Mutational analysis of a minibinder against an HTH hxlR-type protein

The target was an HTH hxlR-type domain-containing protein from unclassified Theionarchaea.

Target sequence: MEDKDIREFHKVLGLTATVDILKSIEQGKGQYKDFLQIAGVAIINRRIRQLIDIRIIEHHFEREHKRREWYTLTKKGKRVVKAINRLEEAFQKE

Starting binder sequence: MSLSEKRAEAKEKLKAKAEDLLQQENPSKEFMEEILRDVEEILKENLGFTEEQKREVRRYIEEAKRALREDEGEGDKVAAAAFALVEVLESQ

The two are predicted to dock like this:
């Protein structure tokens, strides 16, 4: 993994709404409208693009009977969220 | 009508449609195509857009067009394109 890729990851991780979006998906709230509960449209649009570009999340579409769209964590995304949870636990521990 | 008034009118109409799209459980392809056409038409009116703003919105437009052609994930892509232009219209 190149230093540029890691720098982009660190940048995106520290931006507004990133962790909240990832946790929302982990909790089963992975629709675009769910993310709009977290932050404004401009921020959400940018974060979704950024997270897709670094392969942390992916977009899904199902058209059978109803048109459904949602986002899930990739295999990489699941590892990242697990690491974030452990980092937060370490910070909160006395 | 002044430039400021034209921008405000375009923004309010597009935002209302984009919000309606997000509220629908099963939006029609025709409605999504209407919204995308509105985005393209507003962008072409050249209501004080910088080249960077045009380029950014066009990237969203192209992604939405691809999703519409492929019948895959077009609702979120059309909404994203519409809101990208709404953001540009709000920036002044």
């Amino acid at each position: 993994m190149e230093d540029k890729d890691i720098r982009e990851f660190h940048k995106v991780l520290g931006l507004t709404a990133t962790v909240d979006i990832l946790k929302s998906i982990e909790q089963g709230k992975g629709q675009y409208k769910d993310f709009l509960q977290i932050a404004g449209v401009a921020i959400i649009n940018r974060r979704i693009r950024q997270l897709i570009d670094i392969r942390i999340i992916e977009h899904h579409f199902e058209r059978e009977h109803k048109r459904r769209e949602w986002y899930t964590l990739t295999k990489k995304g699941k590892r990242v969220v697990k690491a974030i949870n452990r980092l937060e636990e370490a910070f909160q521990k006395e | 009508m002044s430039l400021s008034e034209k921008r405000a009118e375009a923004k309010e109409k597009l935002k209302a449609k984009a919000e309606d799209l997000l509220q629908q459980e099963n939006p029609s392809k025709e409605f999504m195509e209407e919204i995308l056409r509105d985005v393209e038409e507003i962008l072409k009116e050249n209501l004080g857009f910088t080249e960077e703003q045009k380029r950014e919105v066009r990237r969203y437009i192209e992604e939405a067009k691809r999703a519409l052609r492929e019948d895959e994930g077009e609702g979120d892509k059309v909404a994203a394109a519409a809101f990208a232009l709404v953001e540009v219209l709000e920036s002044q």

Every structure and binding effect described here was predicted by computation, and none was measured.

Step 1. With E63D and D76Y together, the predicted interface was worse than that of the baseline, the starting design. Binder Glu63, in helix 3, had formed a salt bridge with target Arg49. Asp76, in helix 4, had packed against target Tyr32 and Glu69 and hydrogen-bonded to His59, Glu69 and Tyr71. The variant could not be placed reliably, so either a shortened acid or a bulky ring could have been responsible.

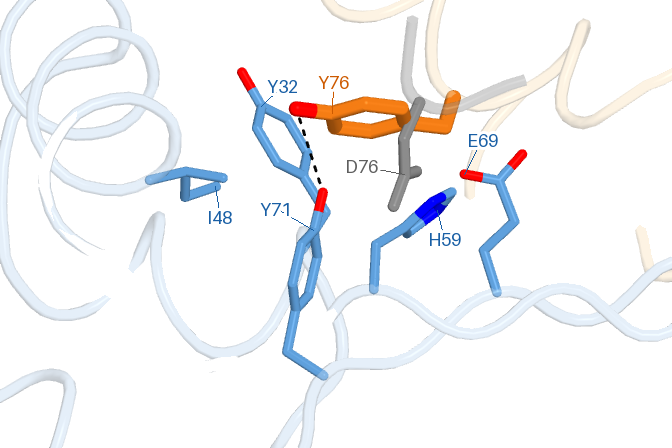
D76Y near target Tyr32, Ile48, His59, Glu69 and Tyr71, with the old side chain gray, the new one orange and target residues blue. Throughout, dashed lines are the polar contacts of just the one model drawn; some don't hold up in repeat predictions, and the text doesn't count them.

Step 2. For binding to the target, A79Y was predicted to be detrimental. Binder Ala79, in helix 4, had only grazed target Tyr32, and the variant had no dependable binding mode. There may have been too little room for a second aromatic ring. The starting design remained the baseline.

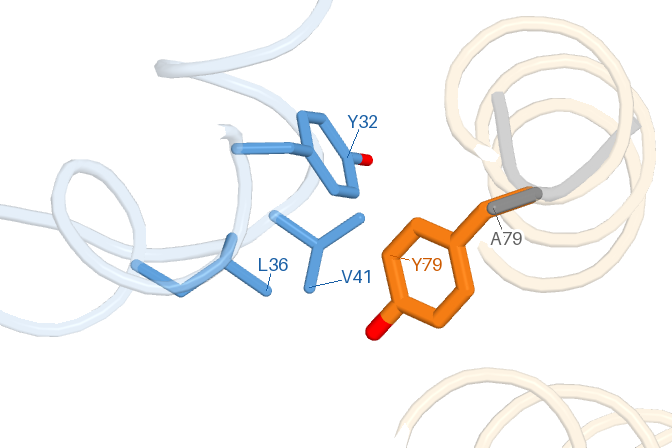
A79Y overlaid on the earlier design's pose, with target Tyr32, Leu36 and Val41.

Step 3. The D76N variant showed better predicted binding and became the baseline. Binder Asn76 still packed against target Tyr32 and Glu69 and hydrogen-bonded to Glu69, but lost the bonds to His59 and Tyr71. Elsewhere, binder Leu22 shifted from target Tyr32 to Lys33, Ala80 traded a backbone hydrogen bond with Asn45 for packing on Tyr32, and Glu87 reached Gly40. The salt bridge to target Arg49 disappeared. The neutral amide removed a negative charge beside Glu69, but with so many shifts the cause of the gain was unclear.

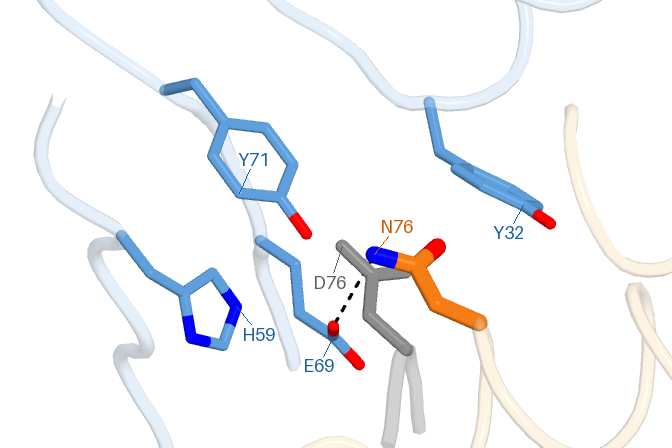
D76N with target Tyr32, His59, Glu69 and Tyr71.

Step 4. After L22E and N26I, the binder was expected to bind far more loosely, and both were discarded. Leu22, in helix 1, had rested against target Lys33, and the loop residue Asn26 had hydrogen-bonded to the backbone of target Arg67. No trustworthy complex emerged. Glutamate gave up nonpolar surface and isoleucine gave up a hydrogen-bonding side chain, so either could have mattered.

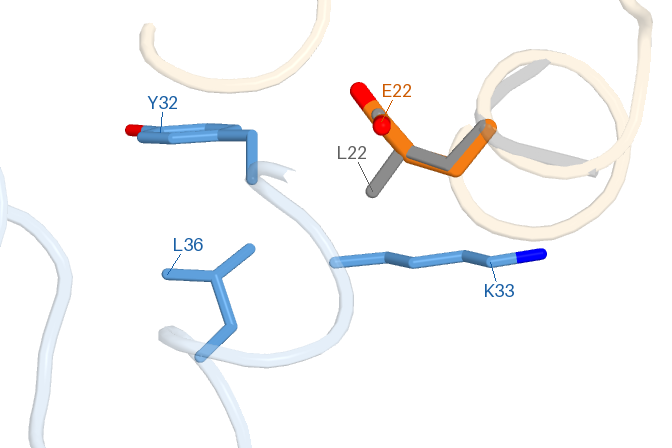
L22E overlaid on the earlier design's pose, with target Tyr32, Lys33 and Leu36.

Step 5. The modelled interface for K29R was about equal to that of the baseline, which was retained. Binder Lys29, in helix 2, had brushed target Arg67, and arginine made no lasting contact. Exchanging positive side chains at the periphery apparently mattered little.

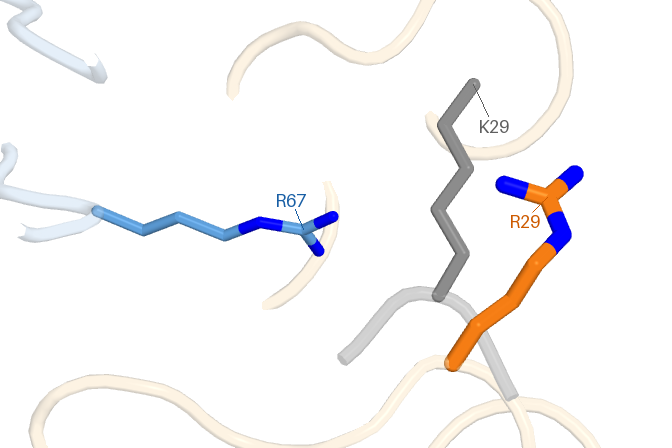
K29R with target Arg67.

Step 6. Q23D was computed to be beneficial for binding and was carried forward. Binder Gln23, in helix 1, had scarcely reached target Lys33, whereas Asp23 formed a salt bridge with it. The gain probably came from pairing an acid with the charged tip of a lysine already flanked by binder Leu22.

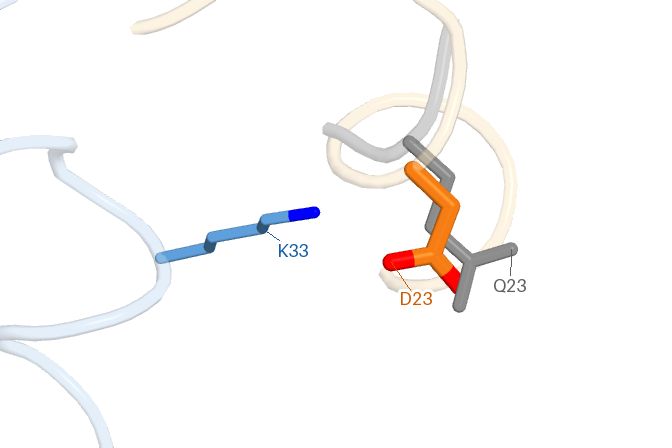
Q23D with target Lys33.

Step 7. The F83V variant showed better modelled binding and became the baseline. Binder Phe83, in helix 4, had packed against target Leu36 and Val41, while valine kept only Val41. Losing a contact did not itself explain the gain, although a compact hydrophobic side chain may have let the helix sit more comfortably.

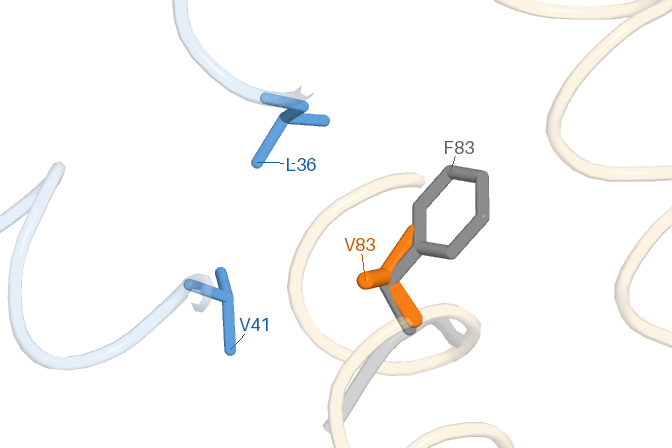
F83V with target Leu36 and Val41.

Step 8. After Y60W and E87D, predicted binding was much weaker, and neither was kept. Binder Tyr60, in helix 3, had packed against target Val41. Glu87, in helix 4, had lain against target Gly40 and Val41 and hydrogen-bonded to the Val41 backbone. The variant's placement was uncertain. A larger ring might have crowded this patch, or a shorter acid might have fallen short of the backbone.

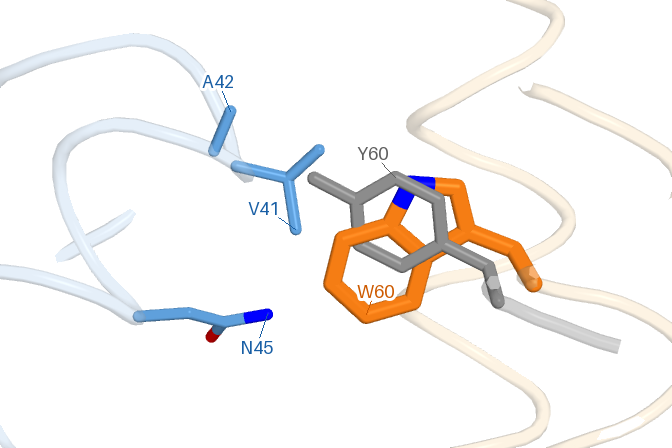
Y60W with target Val41, Ala42 and Asn45.

Step 9. With E87M alone, the predicted interface was far worse than that of the baseline, which stood. The contacts of binder Glu87 with target Gly40 and Val41 gave way to an unreliable model. Methionine has similar length but no carboxylate, suggesting that this position needed to accept a backbone hydrogen bond as well as fill space.

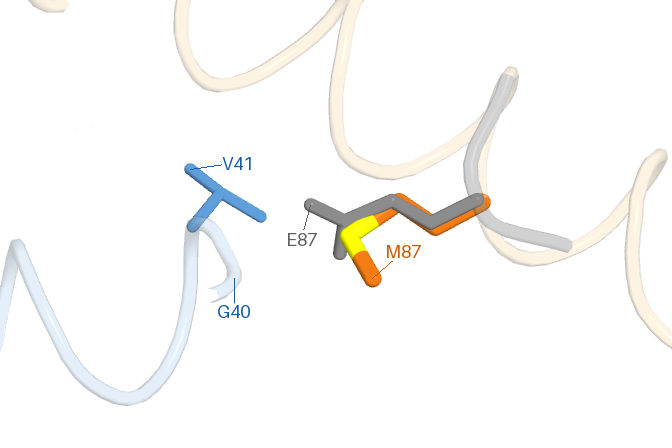
E87M with target Gly40 and Val41.

Step 10. Together, E25Y and A80Q were predicted to be strongly detrimental and were dropped. Binder Glu25, in a loop, had packed and formed a salt bridge with target Lys66, and its backbone had hydrogen-bonded to that of Arg67. Ala80, in helix 4, had packed against target Tyr32. No convincing complex was obtained, and the lost charge could not be separated from the added bulk.

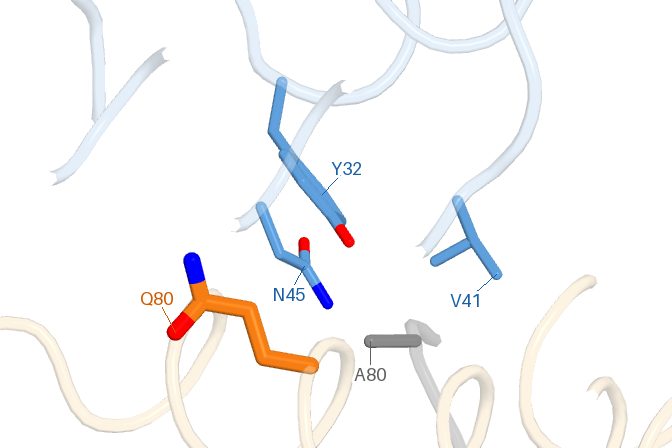
A80Q with target Tyr32, Val41 and Asn45.

Step 11. The variant carrying E25L and E87Y showed much poorer computed binding, leaving the baseline unchanged. Both binder glutamates lost their carboxylates, one previously paired with target Lys66 and the other with the Val41 backbone, and no reliable arrangement was found. Since replacing Glu87 alone had been damaging, the effect of E25L remained unknown.

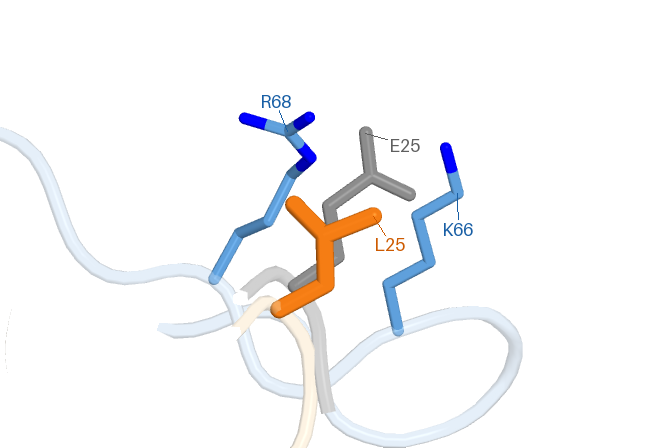
E25L with target Lys66 and Arg68.

Step 12. After L22I and D23S, the binder was expected to hold the target far more loosely, and the pair was rejected. Both original residues had engaged target Lys33, Leu22 by packing and Asp23 by a salt bridge. The variant could not be positioned with confidence. Serine removed the charge and isoleucine moved a branch toward the backbone, and either may have hurt.

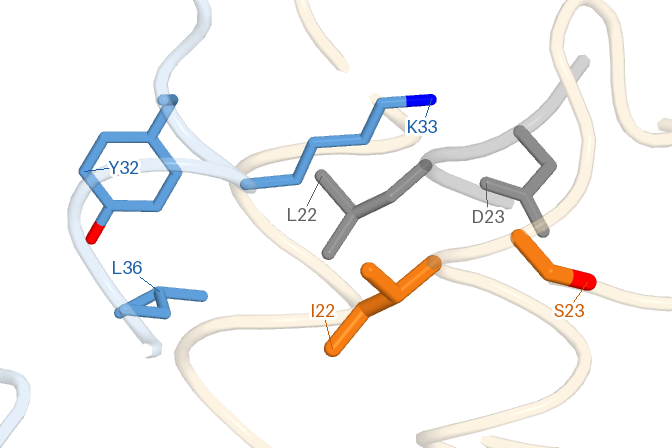
L22I and D23S with target Tyr32, Lys33 and Leu36.

Step 13. The modelled interface for L22A was far worse than that of the baseline, so leucine stayed. Truncating binder Leu22 removed most of the side chain that had met target Lys33, and no dependable complex remained. Leucine's nonpolar bulk was probably needed even with Asp23 present.

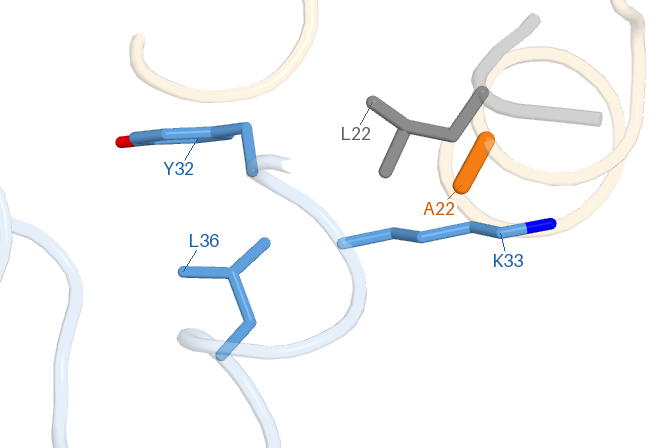
L22A with target Tyr32, Lys33 and Leu36.

Step 14. For binding, E19M was predicted to be roughly neutral and was not adopted. Neither glutamate nor methionine at this position in binder helix 1 touched the target consistently, which probably explained the indifference.

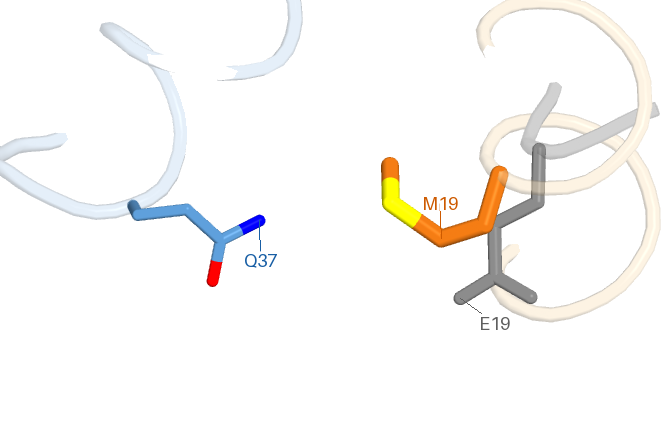
E19M with target Gln37.

Step 15. The N76D variant showed essentially unchanged predicted binding, and Asn76 was retained. The restored aspartate packed against target Tyr32 and Glu69 and made a backbone hydrogen bond with Glu69, despite their like charges. Binder Glu25 also gained a salt bridge with target Arg68, which may have compensated. The advantage of asparagine in step 3 thus appeared to depend on the surrounding sequence.

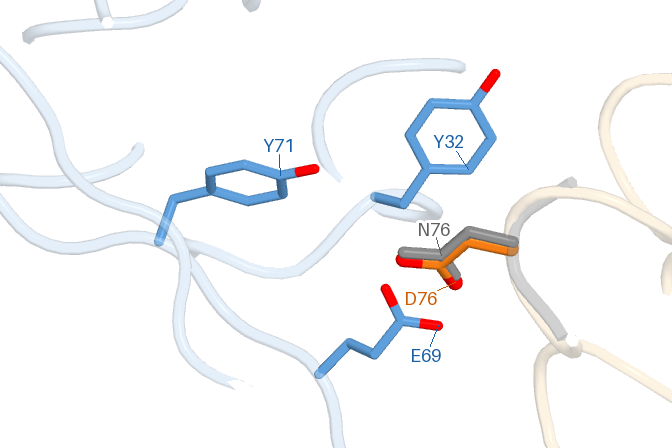
N76D with target Tyr32, Glu69 and Tyr71.

Step 16. After A80W, the binder was computed to bind much more weakly, and alanine was kept. Binder Ala80 had sat against target Tyr32, and the tryptophan variant lacked a credible binding mode. The large ring probably could not fit between helix 4 and the target, consistent with the result for glutamine in step 10.

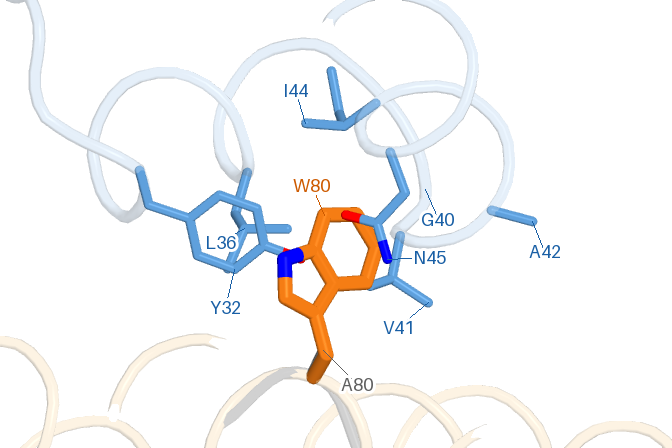
A80W overlaid on the earlier design's pose, with target Tyr32, Leu36, Gly40, Val41, Ala42, Ile44 and Asn45.

Step 17. With E25D and G73P, both in binder loops, the predicted interface was better than that of the baseline, and both were kept. Asp25 lost the former salt bridge and backbone hydrogen bond, only skimming target Lys66, Arg67 and Arg68. Gly73 had lightly touched target Phe61 and Glu69, and Pro73 brushed only Phe61. New packing appeared between binder Leu22 and target Leu36, Glu72 and target Arg63, and Glu74 and target Phe61. Proline may have stiffened its loop favorably, but neither mutation was tested alone.

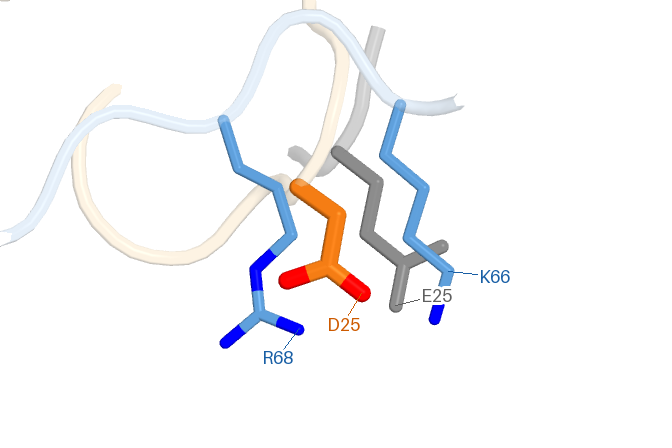
E25D with target Lys66 and Arg68.

The best design carried Q23D, E25D, G73P, D76N and F83V. Its interface was modelled with confidence, and its predicted binding was far better than that of the starting design.

Final binder sequence: MSLSEKRAEAKEKLKAKAEDLLDQDNPSKEFMEEILRDVEEILKENLGFTEEQKREVRRYIEEAKRALREDEPEGNKVAAAAVALVEVLESQ

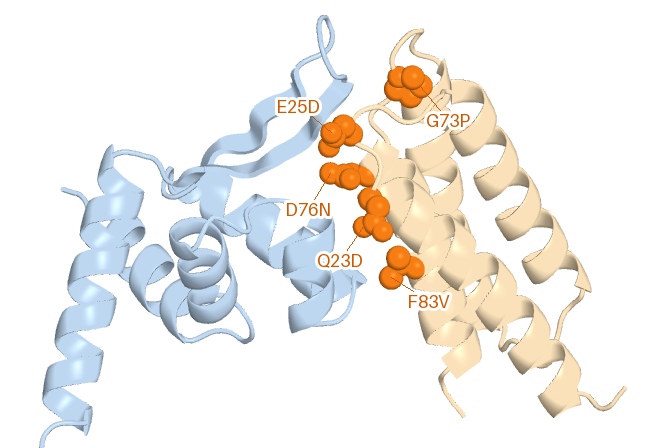
The final complex, with the target pale blue, the binder pale orange and side chains that differ from the start shown as orange spheres.

Overall, the predictions favored leucine at binder position 22, against target Lys33 and Leu36, beside an aspartate at 23 that paired with Lys33. Along helix 4, they favored asparagine or aspartate at 76 against target Tyr32 and Glu69, alanine at 79 and 80 near Tyr32, valine at 83 on Val41, and glutamate at 87 to bond with the Val41 backbone. Binder Tyr60 also covered Val41, while Asn26 and residues 72 to 75 engaged the target's strand and loop residues from Phe61 to Glu69. Aspartate at 25 and proline at 73 were supported only as a pair, and the mutations at 19 and 29 made little difference. The predictions argued most clearly against large aromatics at 79 or 80, truncating Leu22 and removing the carboxylate at 87.